A phenylalanine on a helix, with a tryptophan one turn away, lies in the middle of this binding site on bacteriohemerythrin from Clostridium acetobutylicum. The binder is a nanobody. Every structure and binding change described here is a computational prediction, not an experimental observation.

Target sequence: MFVWKDEFELGIDKIDNEHRKLFEIANKGYELLKNEFYVDKYDKIMDIIVELKEYAEFHFSEEEDYLASIGYKKLFTHKLEHDSFIKKVESFNIKEIDYDQDKYIQEMLDFVVTWIKEHILEKDREYID

Starting nanobody: EVQLLESGGGEVQPGGSLRLSCAASGFSVQFYGMSWYRQAPGKQREWVSTIAVDDTIYYAESVKGRFTISRDNAKNTLYLQMSSLRAEDTAVYYCAKLGVRAVDGDESNVEYWGQGTLVTVKP

Structure prediction before any mutation:
């Protein structure tokens, strides 16, 4: 489970709250993965991935609008990272996996969380003074 | 521990073919961009091909139509199929793991390098 830390704070309340929401959604996936007794666990996890994708799309649109409003010069390359992430998340499909599905889900969630962490700490931080 | 182990290099005649493999451990190749680079003796390392995390594929102009990058997620292995090999393709070929956010194979995106495998195309 991921825990929010002060280092993730950019100082823009709307964006910071949206980042917290992204981690909250990803943590739902980890909690479901730990529960070995759910009959429809994989369907529920895919529902969470859809929720994550939809919220990420909303958040990226909000963030890109903010960056446009301040004339951020690297907006295009920032948007390329956003678009690539969405495309990867759209490709997730537990049902097409012909090997250990729990391992796939663990790695998928780890990708999502690691991406969000690095994007905030290394890319988003570049646009604040 | 992240490890990248290249294999499949060797000597080949002009016009020949080789397939390079890069066995990965410590991460899954499906969740990272992966690249091939090469370095001829006395030259700077040059980019060859990238498969991005979103499966977008890029090739250097010098290898387009002759080289094919692919990955096998079940075997956790990256491949470079090389055909129509030329003397100027002689180099040590390196497998590279990119960062999770990388959208292209720019060298600044490389997190880990393999040790390399030698390809020699005879004159």
């Amino acid at each position: 489970m991921f825990v929010w830390k002060d280092e993730f704070e950019l100082g823009i309340d709307k964006i910071d709250n949206e980042h917290r929401k992204l981690f909250e959604i990803a943590n739902k996936g980890y909690e479901l993965l730990k529960n070995e007794f759910y009959v429809d666990k994989y369907d529920k996890i895919m529902d969470i991935i859809v929720e994550l994708k939809e919220y990420a799309e909303f958040h990226f649109s909000e963030e890109e609008d903010y960056l446009a409003s301040i004339g951020y010069k690297k907006l295009f390359t920032h948007k390329l990272e956003h678009d690539s992430f969405i495309k990867k998340v759209e490709s997730f499909n537990i049902k097409e996996i012909d090997y250990d599905q729990d391992k796939y889900i663990q790695e998928m969630l780890d990708f999502v969380v690691t991406w969000i962490k690095e994007h905030i700490l290394e890319k988003d931080r570049e646009y604040i003074d | 521990e992240v490890q990248l182990l290249e294999s499949g290099g060797g000597e080949v005649q002009p016009g020949g073919s080789l397939r390079l493999s890069c066995a990965a451990s410590g991460f899954s190749v499906q969740f990272y961009g992966m690249s091939w680079y090469r370095q001829a003796p006395g030259k700077q390392r040059e980019w060859v091909s990238t498969i991005a995390v979103d499966d977008t594929i890029y090739y250097a102009e010098s290898v387009k139509g002759r080289f094919t990058i692919s990955r096998d997620n079940a075997k956790n292995t990256l491949y470079l199929q090389m055909s129509s090999l030329r003397a100027e393709d002689t180099a040590v070929y390196y497998c590279a793991k990119l960062g999770v956010r990388a959208v292209d194979g720019d060298e600044s995106n490389v997190e880990y390098w393999g040790q390399g495998t030698l390809v020699t195309v005879k004159p």

Numbering runs sequentially along each chain, not by an antibody scheme, which makes the target's aromatic pair F111 and W115. All three binder loops initially touch F111, through F31 in CDR1, V53 in CDR2 and V100 in CDR3. Each variant is built on and compared with the reference, the best nanobody so far.

S28N+V53S+D54L is predicted to bind slightly better than the starting design. In CDR1, N28 keeps a hydrogen bond to target E107 and adds contacts with target Y99 and Y104. In CDR2, S53 gives up valine's packing, while L54 trades aspartate's hydrogen bond to target S84 for packing against target S84, F85, K88, F111 and W115. The pose shifts, and binder D55 forms a salt bridge with target K88. No single mutation can be credited yet, and all three enter the reference.

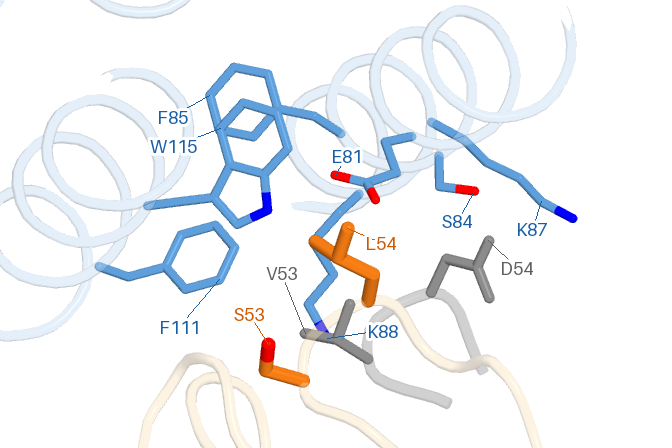
D54L and V53S near target K88, F111 and W115, with old side chains gray, new ones orange and target residues blue. The close-ups each come from a single predicted structure, whose polar contacts are dashed; only those that persist from model to model count as bonds in the text.

F31Q+V100L+R101L scores far below the reference. Binder F31 had rested against target F92, Y104, E107, M108 and F111, V100 had touched target F111 and T114, and R101 had formed salt bridges with target E81 and E122. The variant cannot be placed reliably, so its contacts are unknown. A polar amide on a largely hydrophobic patch is one plausible cause.

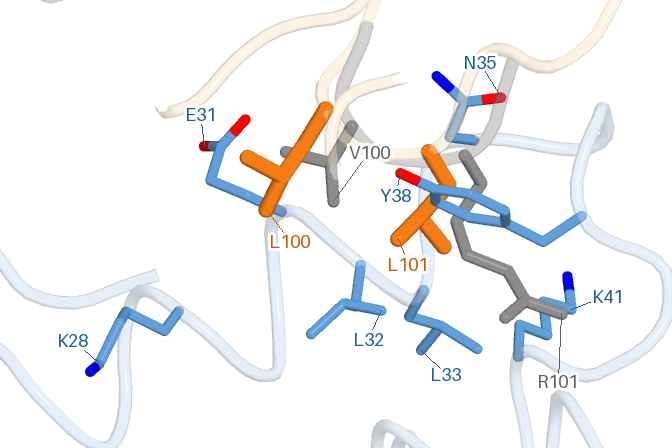
R101L and V100L, with the old binder laid onto the new pose, near target L32, Y38 and K41.

N28S+Q30M+R101L leaves predicted affinity about the same. Binder S28 preserves the hydrogen bonds to target Y99 and E107, and M30 lies against target F92 and Y104 as glutamine did. Binder L101 loses both salt bridges but touches target T114, W115 and E118, suggesting that the charge is dispensable. The reference stays.

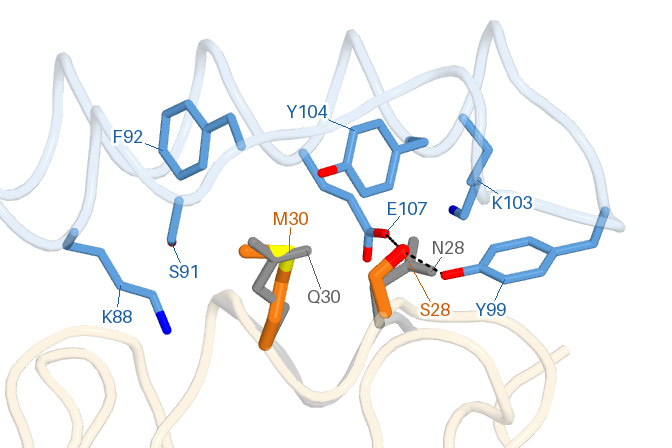
N28S and Q30M beside target F92, Y99, Y104 and E107.

N28S+S53V+E111D also scores level with the reference and is not kept. Binder V53 regains contact with target F111, while its neighbor L54 loses target S84, F85 and W115. Position 111 of the binder, in CDR3, makes no lasting contact with either acidic side chain.

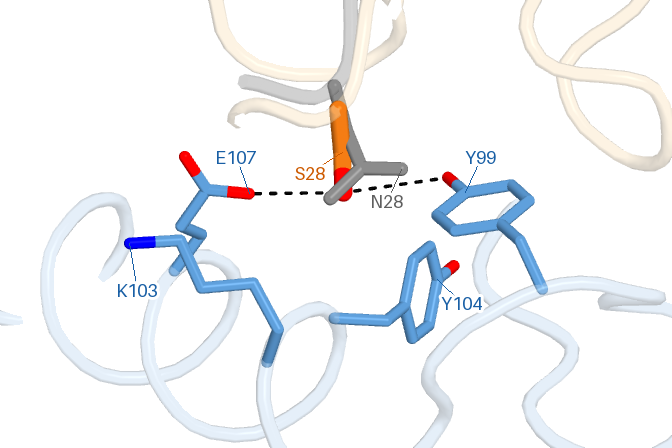
N28S beside target Y99, K103, Y104 and E107.

N28R is predicted to destabilize the complex. Arginine might seem a natural partner for target E107, but no salt bridge forms, and asparagine's side-chain hydrogen bond to it disappears. Binder Y32 and N76 also lose hydrogen bonds, to target E107 and Y99 respectively. The long, charged side chain probably disturbs this polar network.

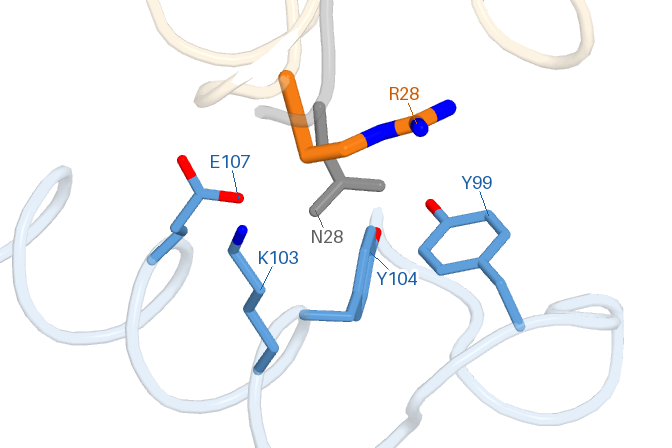
N28R beside target Y99, Y104 and E107.

With N28S+L54D+D55G, the modelled interaction gets weaker. Binder D54 gains a salt bridge with target K87 but abandons leucine's aromatic partners, and G55 has no side chain to pair with target K88. The pose shifts, drawing binder F31 off target F111. The new charge pair apparently cannot repay these losses.

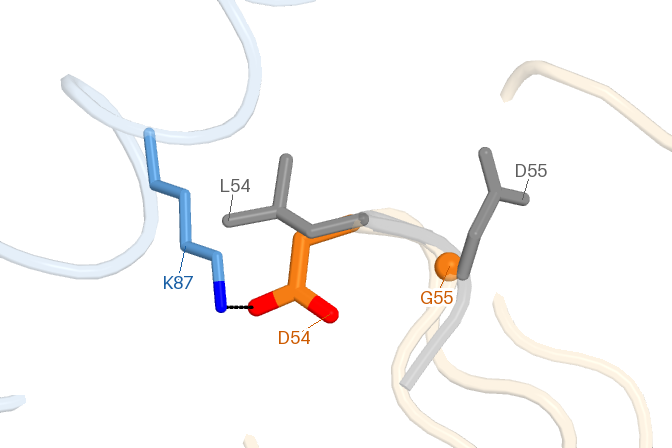
L54D and D55G near target K87, with the old binder laid onto the new pose.

N28S alone makes no appreciable difference to predicted binding. Serine's hydroxyl bonds to target Y99 and E107 much as the amide did, which may explain the tolerance. Binder L54 loses target S84, F85 and W115 at no evident cost, a reminder that contacts differ in importance. The reference keeps N28.

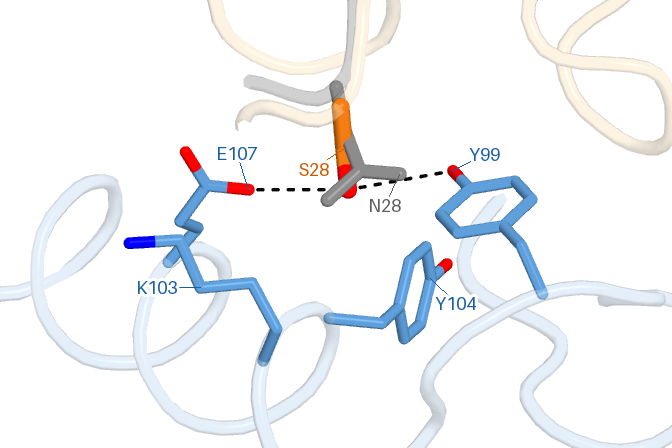
N28S with target Y99, Y104 and E107.

F27W+N28T+Y32N, all in CDR1, scores about the same as the reference and is set aside. Binder position 27 only grazes target K103 and E107 with either ring. Binder T28 still bonds to target E107, whereas N32 loses tyrosine's hydrogen bond to it, so that bond seems optional.

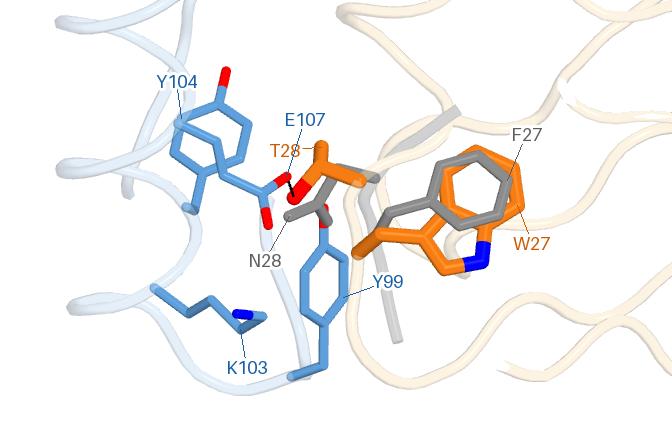
N28T and F27W near target K103, Y104 and E107.

Predicted affinity is lower for F27R+Q30Y+R101F. Binder R27 now leans on target E107, while binder N28 and Y32 lose hydrogen bonds to that glutamate. Binder Y30 leaves target Y104 and bonds to target S91, and F101 keeps arginine's packing without its salt bridges. Disruption around CDR1 is a reasonable suspect, though the mutations are not separated.

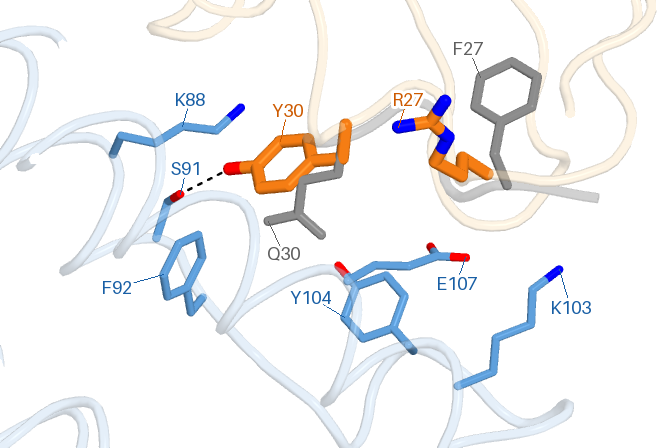
Q30Y and F27R near target S91, F92, Y104 and E107.

L54D on its own is predicted to bind worse. The aspartate bonds to target S84 and touches K87, leaving the target's F85, F111 and W115. The pose shifts, and hydrogen bonds rearrange as far away as CDR1. This isolates the value of leucine, which probably suits the aromatic surface better than a carboxylate that prefers water.

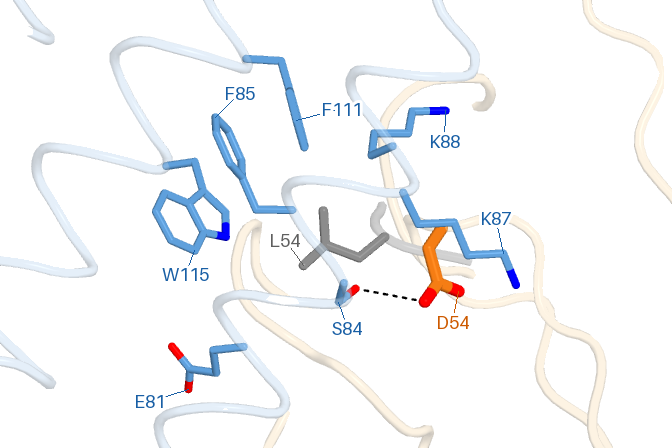
L54D among target S84, K87, F111 and W115.

N28S+Q30G+S53V scores slightly below the reference. Binder G30 retains the backbone hydrogen bond to target K88 but loses glutamine's contacts with target F92 and Y104. The other two mutations were tolerated together earlier, so the missing side chain is the likeliest cause.

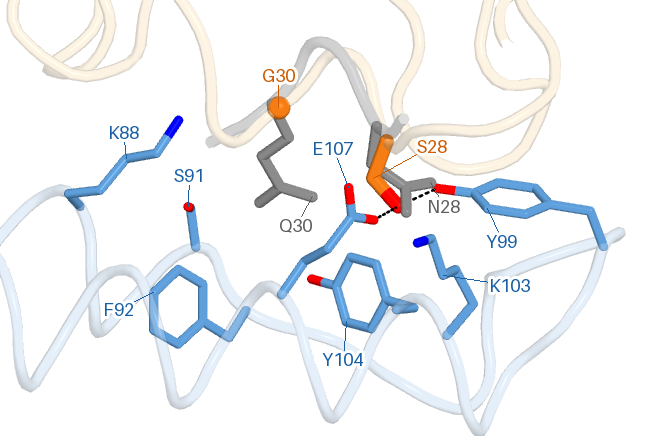
N28S and Q30G near target K88, F92, Y99 and Y104.

N28F+Q30M+S53V is predicted to stabilize the complex. Binder F28 exchanges side-chain hydrogen bonds for packing against target I97, Y99, K103 and Y104, keeping the backbone bond to E107. Binder M30 covers target F92 and Y104, and V53 reaches target F111. Since Q30M and S53V each appeared in neutral variants, the new ring may contribute most by burying nonpolar surface, but it is not tested alone. All three mutations join the reference.

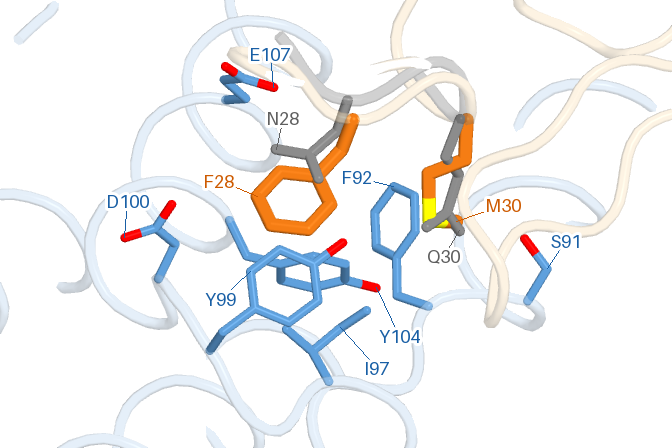
N28F and Q30M among target F92, I97, Y99 and Y104.

F31I is predicted to bind far worse than this new reference. Isoleucine still touches target Y104, E107, M108 and F111 but misses F92. Binder F28 also loses target I97 and Y99 and its backbone bond to target E107. Hydrophobicity alone seems insufficient, as a short, branched side chain cannot fill the same space as a flat ring.

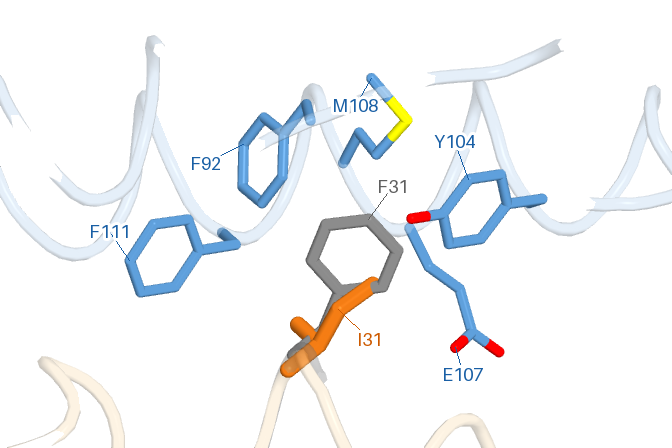
F31I among target F92, Y104, M108 and F111.

F31M weakens the modelled interaction. Methionine reaches target F92 but loses F111, and binder F28 and L54 shed some packing too. Its length and flexibility may explain why it costs less than isoleucine, yet only phenylalanine spans both of these target rings.

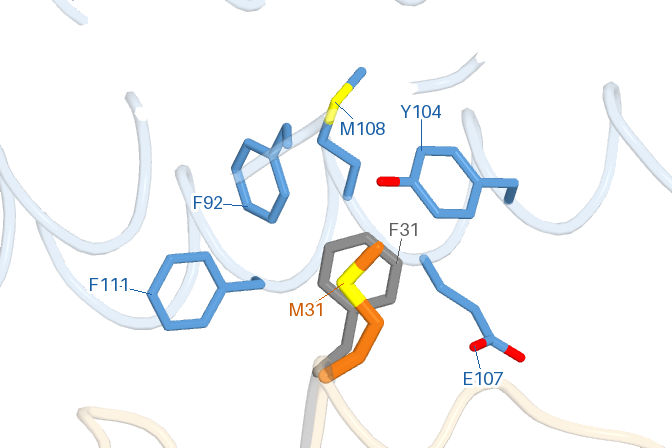
F31M among target F92, Y104, M108 and F111.

R101K leaves predicted affinity essentially unchanged. In the current reference, binder R101 forms a salt bridge with target E118, whereas lysine merely brushes target T114. Binder A102 settles against target W115 and E118, perhaps compensating. The reference retains arginine.

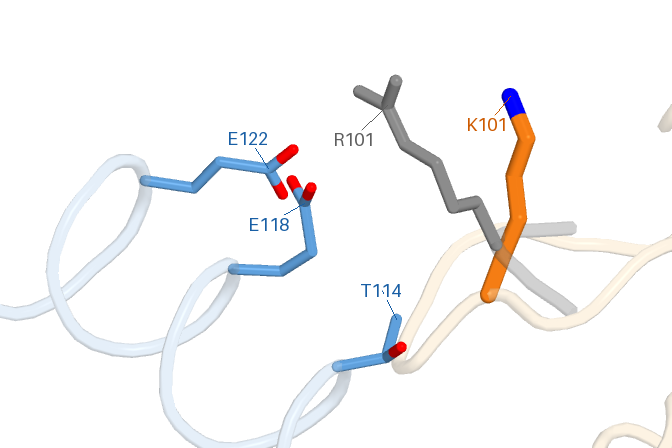
R101K near target T114, E118 and E122.

F28S+L54D+R101N is predicted to destabilize the complex greatly. Binder S28 touches only target E107, and D54 only target K87, so two hydrophobic patches are vacated together. The pose shifts and binder D55 loses its salt bridge to target K88. New hydrogen bonds from binder N101 to the backbone of target W115 and H119 apparently cannot make up the difference.

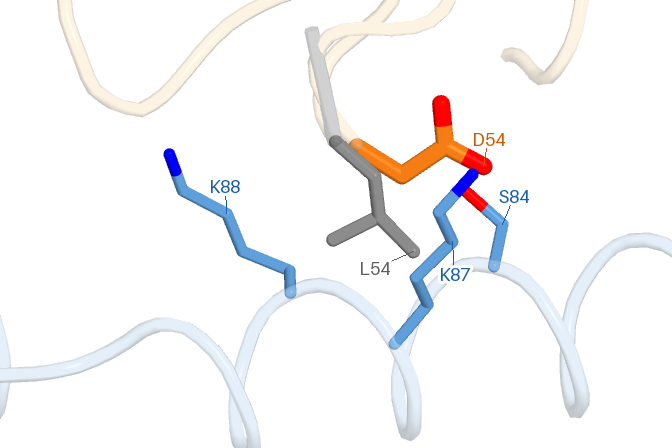
L54D near target S84, K87 and K88, with the old binder laid onto the new pose.

F28R scores far below the reference. It removes the ring that lay against target I97, Y99, K103 and Y104, and no dependable binding geometry emerges, so new contacts cannot explain the result. Arginine also scored below asparagine here, suggesting that a long cation fits poorly, perhaps because target K103 is close.

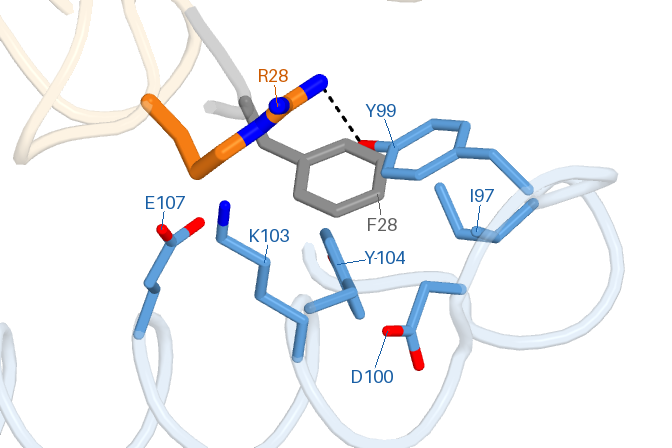
F28R with target I97, Y99, K103 and Y104.

With V53W, predicted affinity is slightly higher. Tryptophan keeps the backbone hydrogen bond to target K88 and extends the packing from target F111 to T114 and W115, while binder L54 loses target F85. The broad indole probably helps by covering more of the helix face. W53 is carried into the reference.

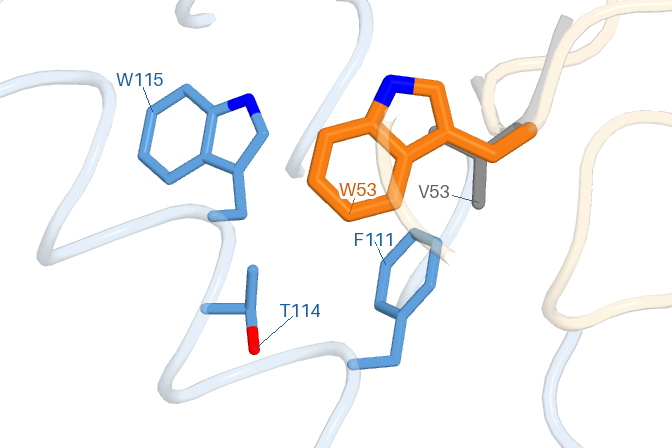
V53W beside target F111, T114 and W115.

F28S+W53A+L54D makes the modelled interaction much weaker. Binder S28 and D54 form hydrogen bonds to target E107 and S84 respectively, and A53 keeps only its backbone bond to target K88. The pose shifts, separating binder M30 from target F92 and breaking the salt bridge of binder D55. These small side chains seem a poor substitute for the lost hydrophobic packing.

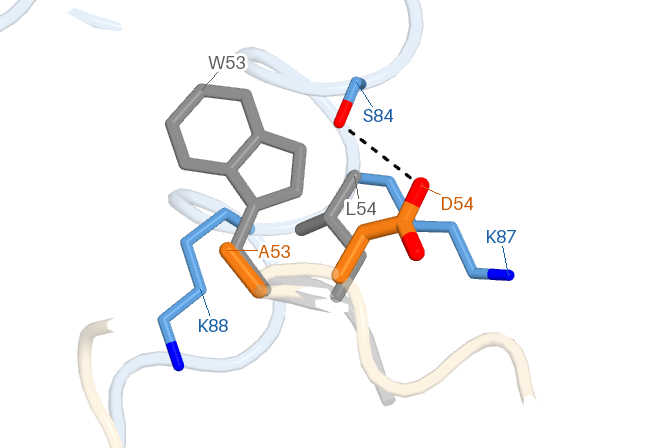
L54D and W53A near target S84, K87 and K88, with the old binder laid onto the new pose.

The best design overall carries S28F+Q30M+V53W+D54L. It is predicted to bind far better than the starting nanobody, and its interface is modelled with confidence.

Its sequence: EVQLLESGGGEVQPGGSLRLSCAASGFFVMFYGMSWYRQAPGKQREWVSTIAWLDTIYYAESVKGRFTISRDNAKNTLYLQMSSLRAEDTAVYYCAKLGVRAVDGDESNVEYWGQGTLVTVKP

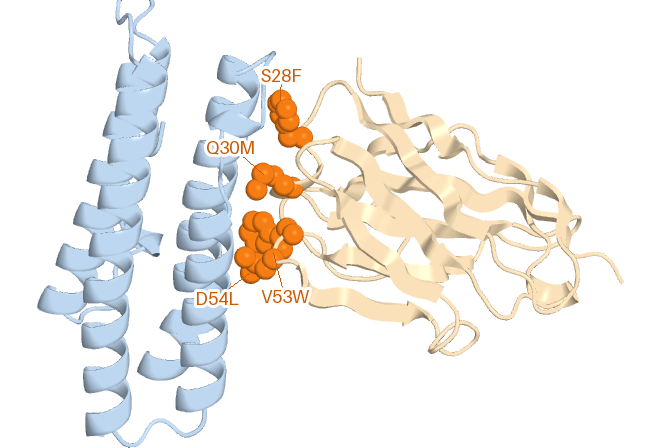
The whole final complex, with the target pale blue, the binder pale orange and side chains that differ from the start as orange spheres.

For this target, the predictions favor a binder that covers the aromatic surface with hydrophobic side chains from CDR1 and CDR2. Binder position 31 does best with phenylalanine, spanning target F92 and F111. The preferred CDR1 also combines phenylalanine at 28, against target I97, K103 and Y104, with methionine at 30, against target F92 and Y104. In CDR2, leucine at 54 and, more modestly, tryptophan at 53 are favored over target F111 and W115. Polar contacts frame this packing: target K88 takes backbone hydrogen bonds from binder positions 30 and 53 and a salt bridge from binder D55.

Binder positions 27, 32, 101 and 111 appear more forgiving, each accepting at least one replacement in a neutral variant. The predictions argue against arginine at 28, aspartate at 54, giving up the ring at 31, and trading several hydrophobic contacts for small or polar side chains, even when those bring new hydrogen bonds.